# Side-chain swaps in a minibinder against a putative Nocardia farcinica toxin

This site on a putative toxin from Nocardia farcinica posed a problem of mixed chemistry. Leucines and alanines offered a nonpolar surface, but around them lay acidic residues, arginines, histidines and serines. A binder had to cover the nonpolar part while leaving the charged and polar groups with either a partner or access to water.

Target sequence: MQAKESFVGDSGKRRIPDDIDHGQSRLIEVKNVREQRLTEQIADDLSYCEDRGYEFVLITDDNTIIHHSLQALIDQGRIKHVKMDLQS

Starting minibinder, 94 residues: MKNIDYSKLTPEQKERVAKRLVEMGVIKTVEEALTFVTDMAAQLAENPDFTEEEFAAKHPKSAEFMKKNGGDATFEDYVFAFKFLVFEVLKEDQ

Structure prediction before any mutation:
């Protein structure tokens, strides 16, 4: 059982991403939702990663609808979007 | 995001935010985006606790642009995209 690491985001809020792997320079968020928008949480995670040169990996269900503002960040290569079957 | 003083955005910073709104596909033209950025910065500097109706009453051109650009974007999506990009532009200028 891994302990999850937290940080205080640029919003001032404490964030607990699903994983921060300092050895791989990677932050992982898993979102099992019907639609994912560009939220304050995601903006905080992105800023954390870009300040440190980390890869931001966003994992969603295969059927999750990605809002166009978030898709723009994925298309720019700032967020790595990975689809998984999260319904199993 | 930090507390941002939107009244202190320079014309150059507003232009950068407007261009990025177009690049992200939030608003179709730079002219519309700059109008929206100007109106939203003024609204947030005056009163950050506003409704869509209050914004539309004070800034009818920007409200019209949001209606024309349609899709599944909500008013709250436009407000957050603006705030996100302002924060990025200000961070770059630090």

Nothing was measured at the bench: all structures and effects on binding came from computation.

In the starting model, binder helix 5 supplied most of the interface, with F80, F84 and F87 lying against the target and D77, E88 and K91 forming salt bridges. Binder M24 reached the site from helix 1. A script chose the swaps, and each mutant was built on and compared with the working design, meaning the best sequence up to that point.

## E88R

Binder E88, on helix 5, formed a salt bridge with target R78 but also sat near the like-charged target E50. Versus the working design, E88R was predicted to bind far worse. The mutant could not be placed reliably on the target, so its contacts were unknown. Reversing the charge probably turned the attraction to R78 into repulsion, which any pairing with E50 failed to offset. E88 stayed.

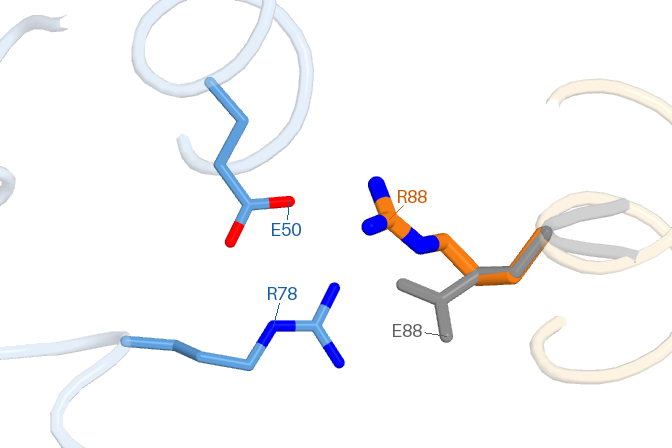
E88R laid onto the earlier design's pose near target E50 and R78, with the old side chain in gray, the new one in orange and target residues in blue. The close-ups each come from a single predicted structure, whose polar contacts are dashed; some don't hold up in repeat predictions, and the text doesn't count them.

## M1I/D77E/F84W

Binder M1, in a loop, grazed target D10, S11, E40 and A43. On helix 5, D77 paired with target R37, and F84 rested against target L38, A43 and L73. The computed effect of M1I/D77E/F84W on binding, judged against the working design, was a large reduction. No dependable binding mode emerged. A longer acid or a larger ring might have disturbed the fit, but the three swaps could not be separated, and none was kept.

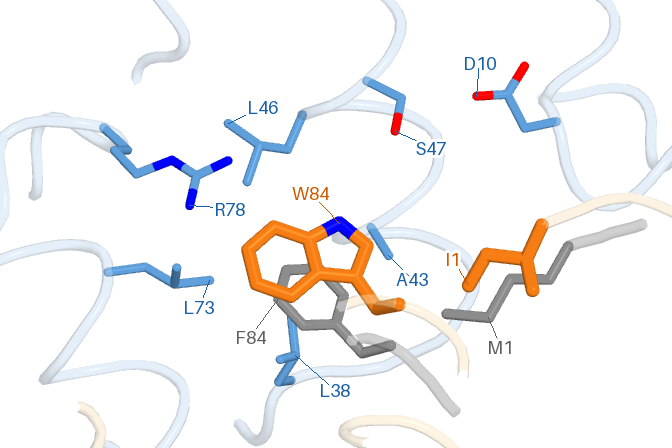
F84W and M1I, with target D10, L38, A43, L46, S47, L73 and R78.

## E88K

Lysine took the place of binder E88, the acid that paired with target R78 close to target E50. Introduced into this binder, E88K was a large setback for predicted binding. Its position on the target was uncertain. Lysine and arginine differ in shape but fared alike, which suggested that the trouble lay in losing the acid or bringing a positive charge toward R78. The swap was dropped.

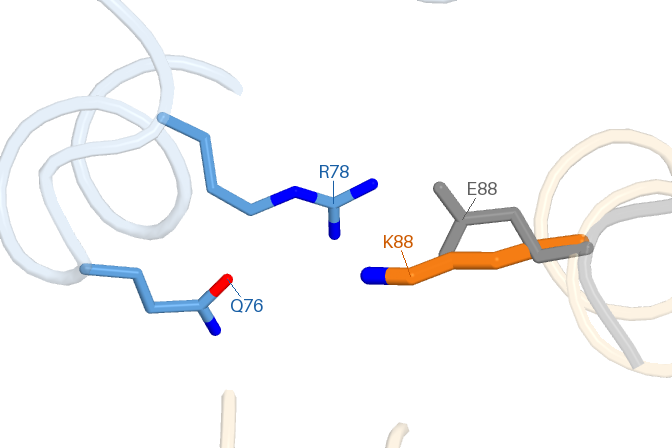
E88K laid onto the earlier design's pose, with target Q76 and R78.

## M24S

Binder M24, on helix 1, lay against target S69 and A72. With M24S applied, binding to the target was expected to be greatly reduced. The model gave no trustworthy arrangement of the complex. Serine is short and polar, and it probably could not cover the surface that methionine had reached. The working design kept M24.

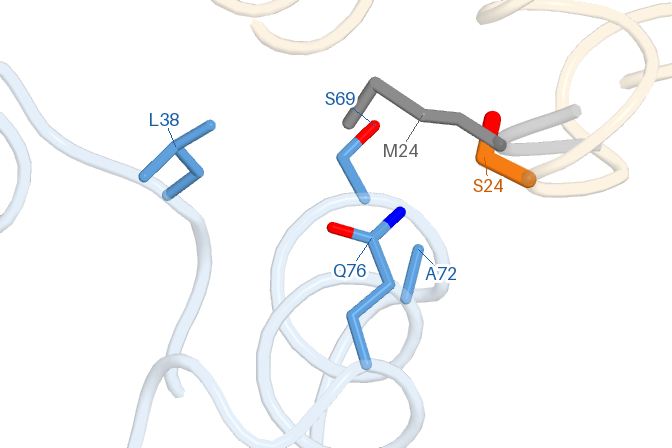
M24S, with target L38, S69, A72 and Q76.

## F84M

The ring of binder F84 sat on the nonpolar patch formed by target L38, A43 and L73. Predicted affinity after F84M stood far below that of the working design. No reliable contacts could be read from the mutant. Methionine is also hydrophobic, but it is slimmer and more flexible, so the patch seemed to need the breadth or rigidity of a ring. F84 was retained.

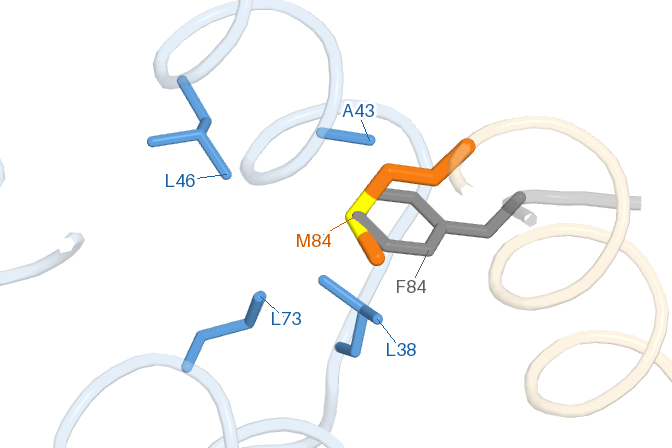
F84M, with target L38, A43, L46 and L73.

## D72N/F84Y/F87Y

Binder D72, in a loop, lay near the like-charged target E35. On helix 5, F84 covered target L38, A43 and L73, while F87 leaned on target D10. Taken as a whole, the D72N/F84Y/F87Y mutant was predicted to bind less tightly than the working design. Its placement was again unresolved. A tyrosine hydroxyl pressed into the nonpolar patch at position 84 was a plausible cost, although this mutant isolated none of its swaps. All were discarded.

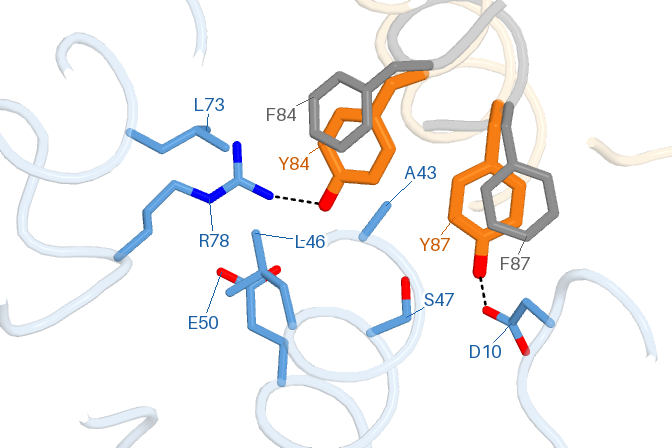
F84Y and F87Y, with target D10, A43, L46, S47, E50, L73 and R78.

## V26L

Binder V26, in the loop after helix 1, made only glancing contact with target H68 and S69. Versus the working design, V26L was predicted to bind far better. L26 settled against target H68, and the backbone of binder M24 and G25 gained hydrogen bonds to the same histidine. Leucine reaches one carbon farther than valine, which probably closed a gap and helped seat the loop. This mutant became the working design.

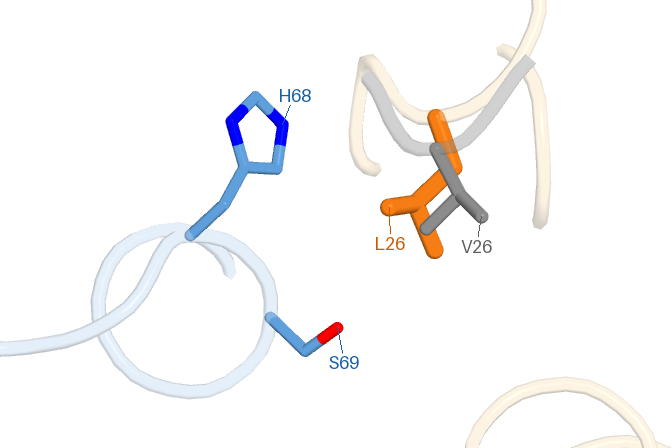
V26L, with target H68 and S69.

## D72G/A81D/E88D

In the new working design, binder loop residue D72 only brushed target H67. On helix 5, A81 lightly touched target S69, and E88 still paired with target R78 near E50. The modelled effect of D72G/A81D/E88D on binding, judged against the working design, was an improvement.

D81 formed a hydrogen bond to target S69, D88 preserved the salt bridge while remaining near E50, and G72 skimmed target R37 and H67. Binder D77 gained a hydrogen bond and close contact with H67, whereas the backbone bonds from binder M24 and G25 to target H68 disappeared. Giving the serine hydroxyl a partner may have helped, as may a more flexible loop, but no single swap could be credited. All three were carried forward.

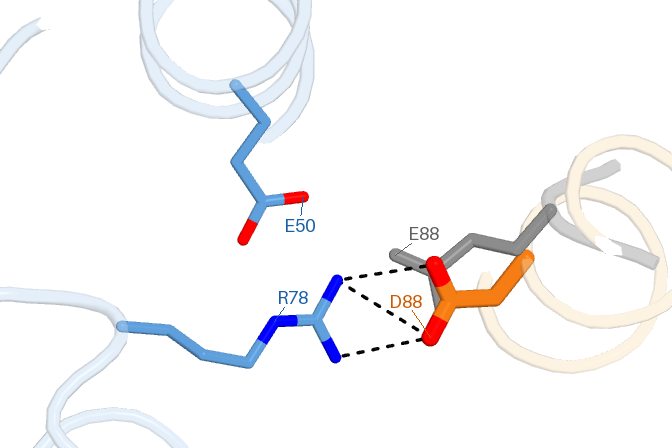
E88D, with target E50 and R78.

## D88T

Binder D88 held the salt bridge to target R78, with the negative charge of target E50 nearby. Introduced into this binder, D88T was a major setback for computed binding. The mutant had no well-defined position on the target. Threonine is uncharged, so it would have eased repulsion from E50 without repelling R78. Together with the arginine and lysine mutants, this pointed to loss of the salt bridge as the shared cause. D88 stayed.

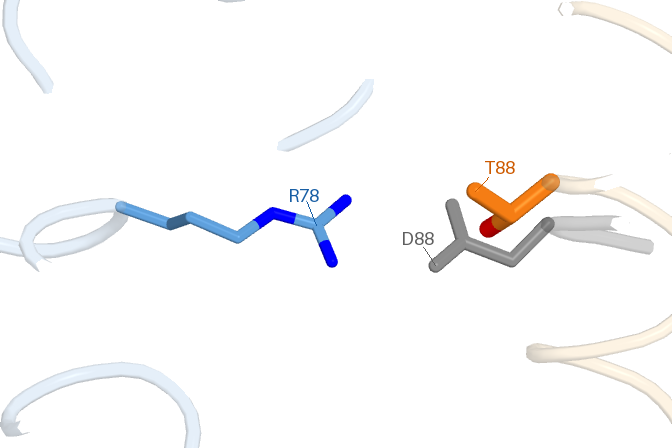
D88T, with target R78.

## M24F

By this stage, binder M24 on helix 1 contacted target S69, A72 and L73. With M24F applied, binding to the target was predicted to be enhanced. F24 kept those neighbours and also reached target L38, sharing the leucines beneath binder F84. The broad ring probably covered the nonpolar patch more completely, a reading consistent with the poor result for the small, polar serine. M24F joined the working design.

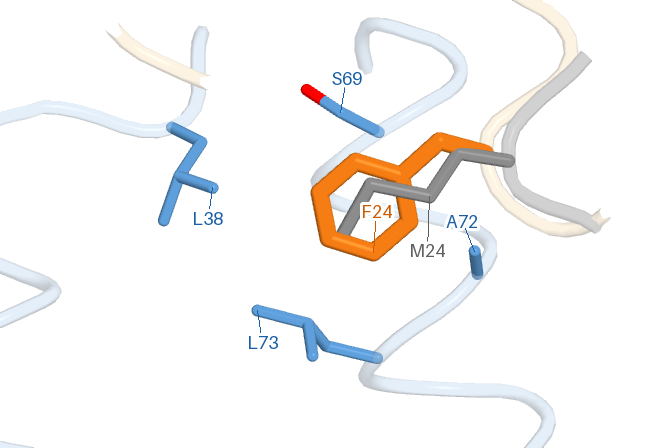
M24F, with target L38, S69, A72 and L73.

## G70P/G72L/F87Y

Binder loop residue G70 had no lasting contact with the target, while nearby G72 formed a backbone hydrogen bond to target H67. F87 on helix 5 lay against target D10. Computed affinity after G70P/G72L/F87Y stood about level with that of the working design.

P70 likewise found no steady partner, L72 kept the backbone bond, and Y87 added a hydrogen bond to D10 while still resting on it. A backbone interaction does not require a particular side chain, which may explain why leucine was tolerated, although opposing effects among the swaps could not be excluded. The working design was unchanged.

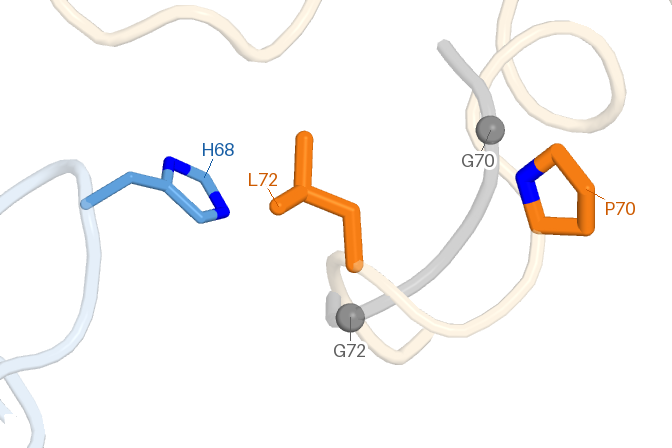
G72L and G70P, with target H68.

## N69H

Binder N69, on helix 4, made no persistent contact with the target. Taken alone, the N69H mutant was predicted to bind about as tightly as the working design. The histidine did not engage the target either, so the position probably lay too far outside the interface for this swap to matter. It was not adopted.

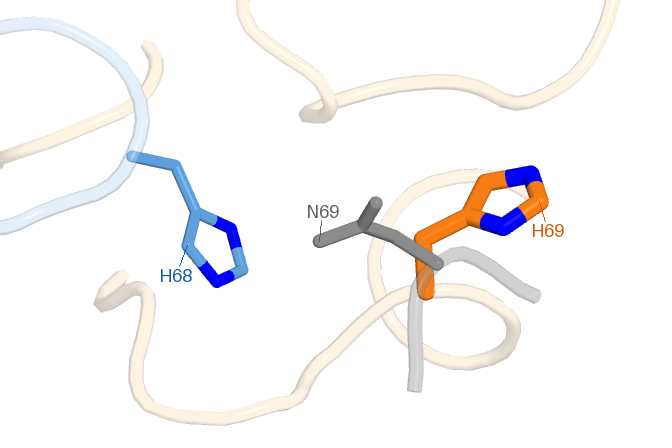
Binder swap N69H, with target H68.

## F80Y

Binder F80, on helix 5, lay across target L38, T39 and E40. Versus the working design, F80Y was predicted to bind far worse. Y80 still met T39 and E40 but lost L38, and elsewhere binder E23 lost its hydrogen bond to target Q76. Tyrosine adds only a hydroxyl, but that group needs both room and a polar partner. Accommodating it may have pulled the ring off the leucine and shifted the binder. F80 was kept.

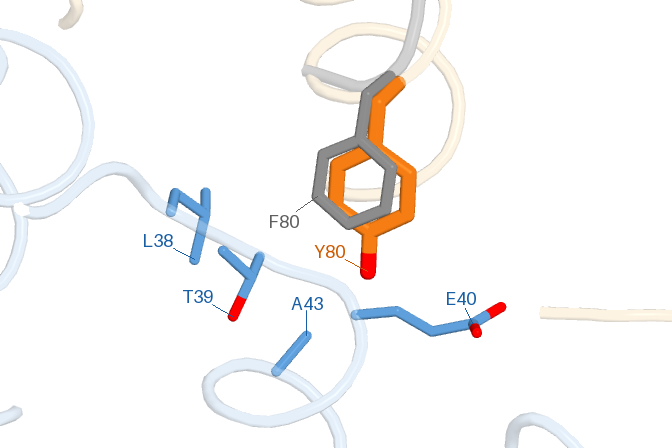
F80Y, with target L38, T39, E40 and A43.

## F87Y

Binder F87, which rested on target D10, was now changed to tyrosine on its own. The predicted effect of F87Y on binding, judged against the working design, was roughly neutral. Y87 kept the contact and added a hydrogen bond to D10, while the bond from binder E23 to target Q76 was lost. The new bond may have done little more than replace bonds to water, or the gain and loss may have cancelled. Since the E23 bond vanished here without a clear penalty, its loss alone was unlikely to explain F80Y. F87 remained.

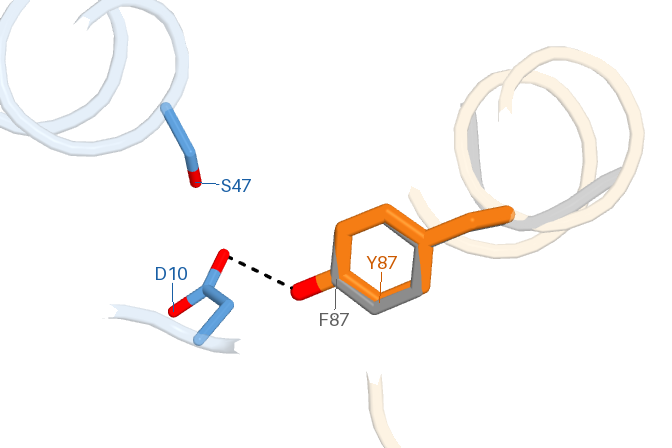
F87Y, with target D10 and S47.

## D88E

This swap restored the original glutamate in place of binder D88, which paired with target R78 beside target E50. Introduced into this binder, D88E was an essentially neutral change for modelled binding. E88 had the same charged neighbours, although binder F84 lost touch with target L46. Charge appeared to matter more than length here, which also suggested that the earlier gain from D72G/A81D/E88D owed more to one or both of the other swaps. The working design kept D88.

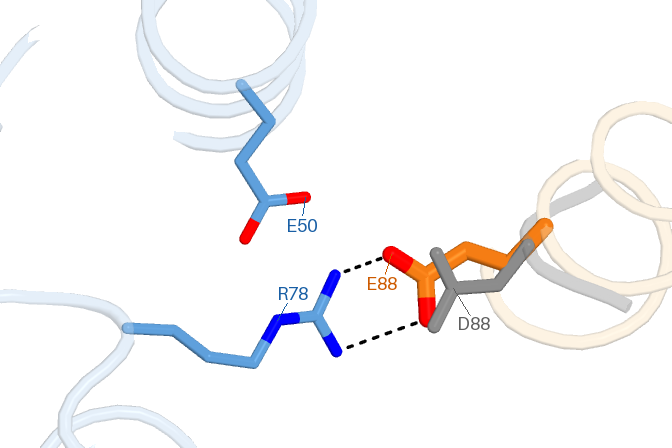
D88E, with target E50 and R78.

## F84W

Binder F84, on helix 5, covered target L38, A43, L46 and L73. With F84W applied, binding to the target was expected to be about maintained. W84 held on to the leucines but not A43, and binder K91 lost its hydrogen bond to target S47. The patch apparently accepted a larger aromatic ring without rewarding it. The earlier result for M1I/D77E/F84W could therefore have reflected the accompanying swaps, or a starting design less tolerant of change. F84 stayed.

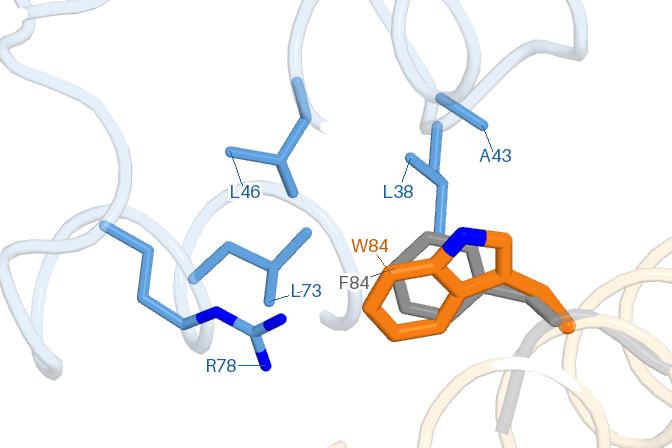
F84W, with target L38, A43, L46, L73 and R78.

## The final design: M24F/V26L/D72G/A81D/E88D

The best design overall was the one reached with M24F. It was predicted to bind far better than the starting minibinder, and its interface was modelled with confidence.

Final sequence: MKNIDYSKLTPEQKERVAKRLVEFGLIKTVEEALTFVTDMAAQLAENPDFTEEEFAAKHPKSAEFMKKNGGGATFEDYVFDFKFLVFDVLKEDQ

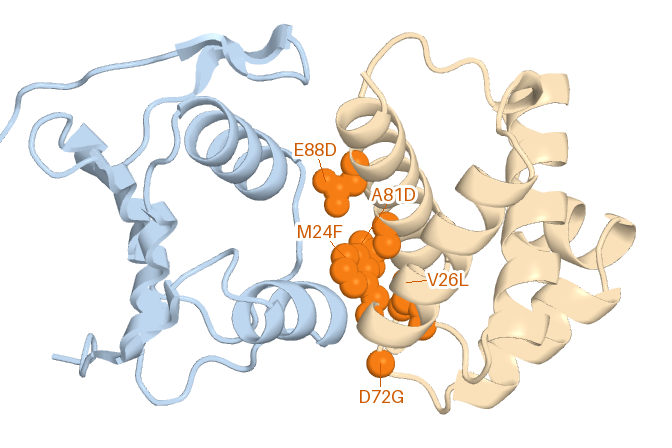
The whole final complex, with the target in pale blue, the binder in pale orange and the side chains that differ from the start as orange spheres.

## What the predictions favored

The predictions favored an aromatic core of binder F24, F80 and F84 gathered around target L38, with F24 and F84 also covering L73. Position 24 did best with a large nonpolar ring, position 80 preferred phenylalanine to tyrosine, and position 84 accepted phenylalanine or, in the final background, tryptophan. Beside this core, leucine at binder position 26 reached target H68 and brought a large predicted gain on its own.

Among the polar positions, the clearest preference was for an acid of either length at binder position 88, facing target R78. The final model also paired binder D77 with target R37 and binder K91 with target D10, D51 and S47. Binder D81, E23 and the G72 backbone formed hydrogen bonds to target S69, Q76 and H67, respectively, though none of these supporting positions was tested by a single swap. Tyrosine at position 87 and histidine at position 69 were tolerated without predicted benefit.

The predictions argued against removing or reversing the charge at binder position 88, shrinking position 24 to serine, replacing the ring at position 84 with methionine, and adding a hydroxyl to the ring at position 80.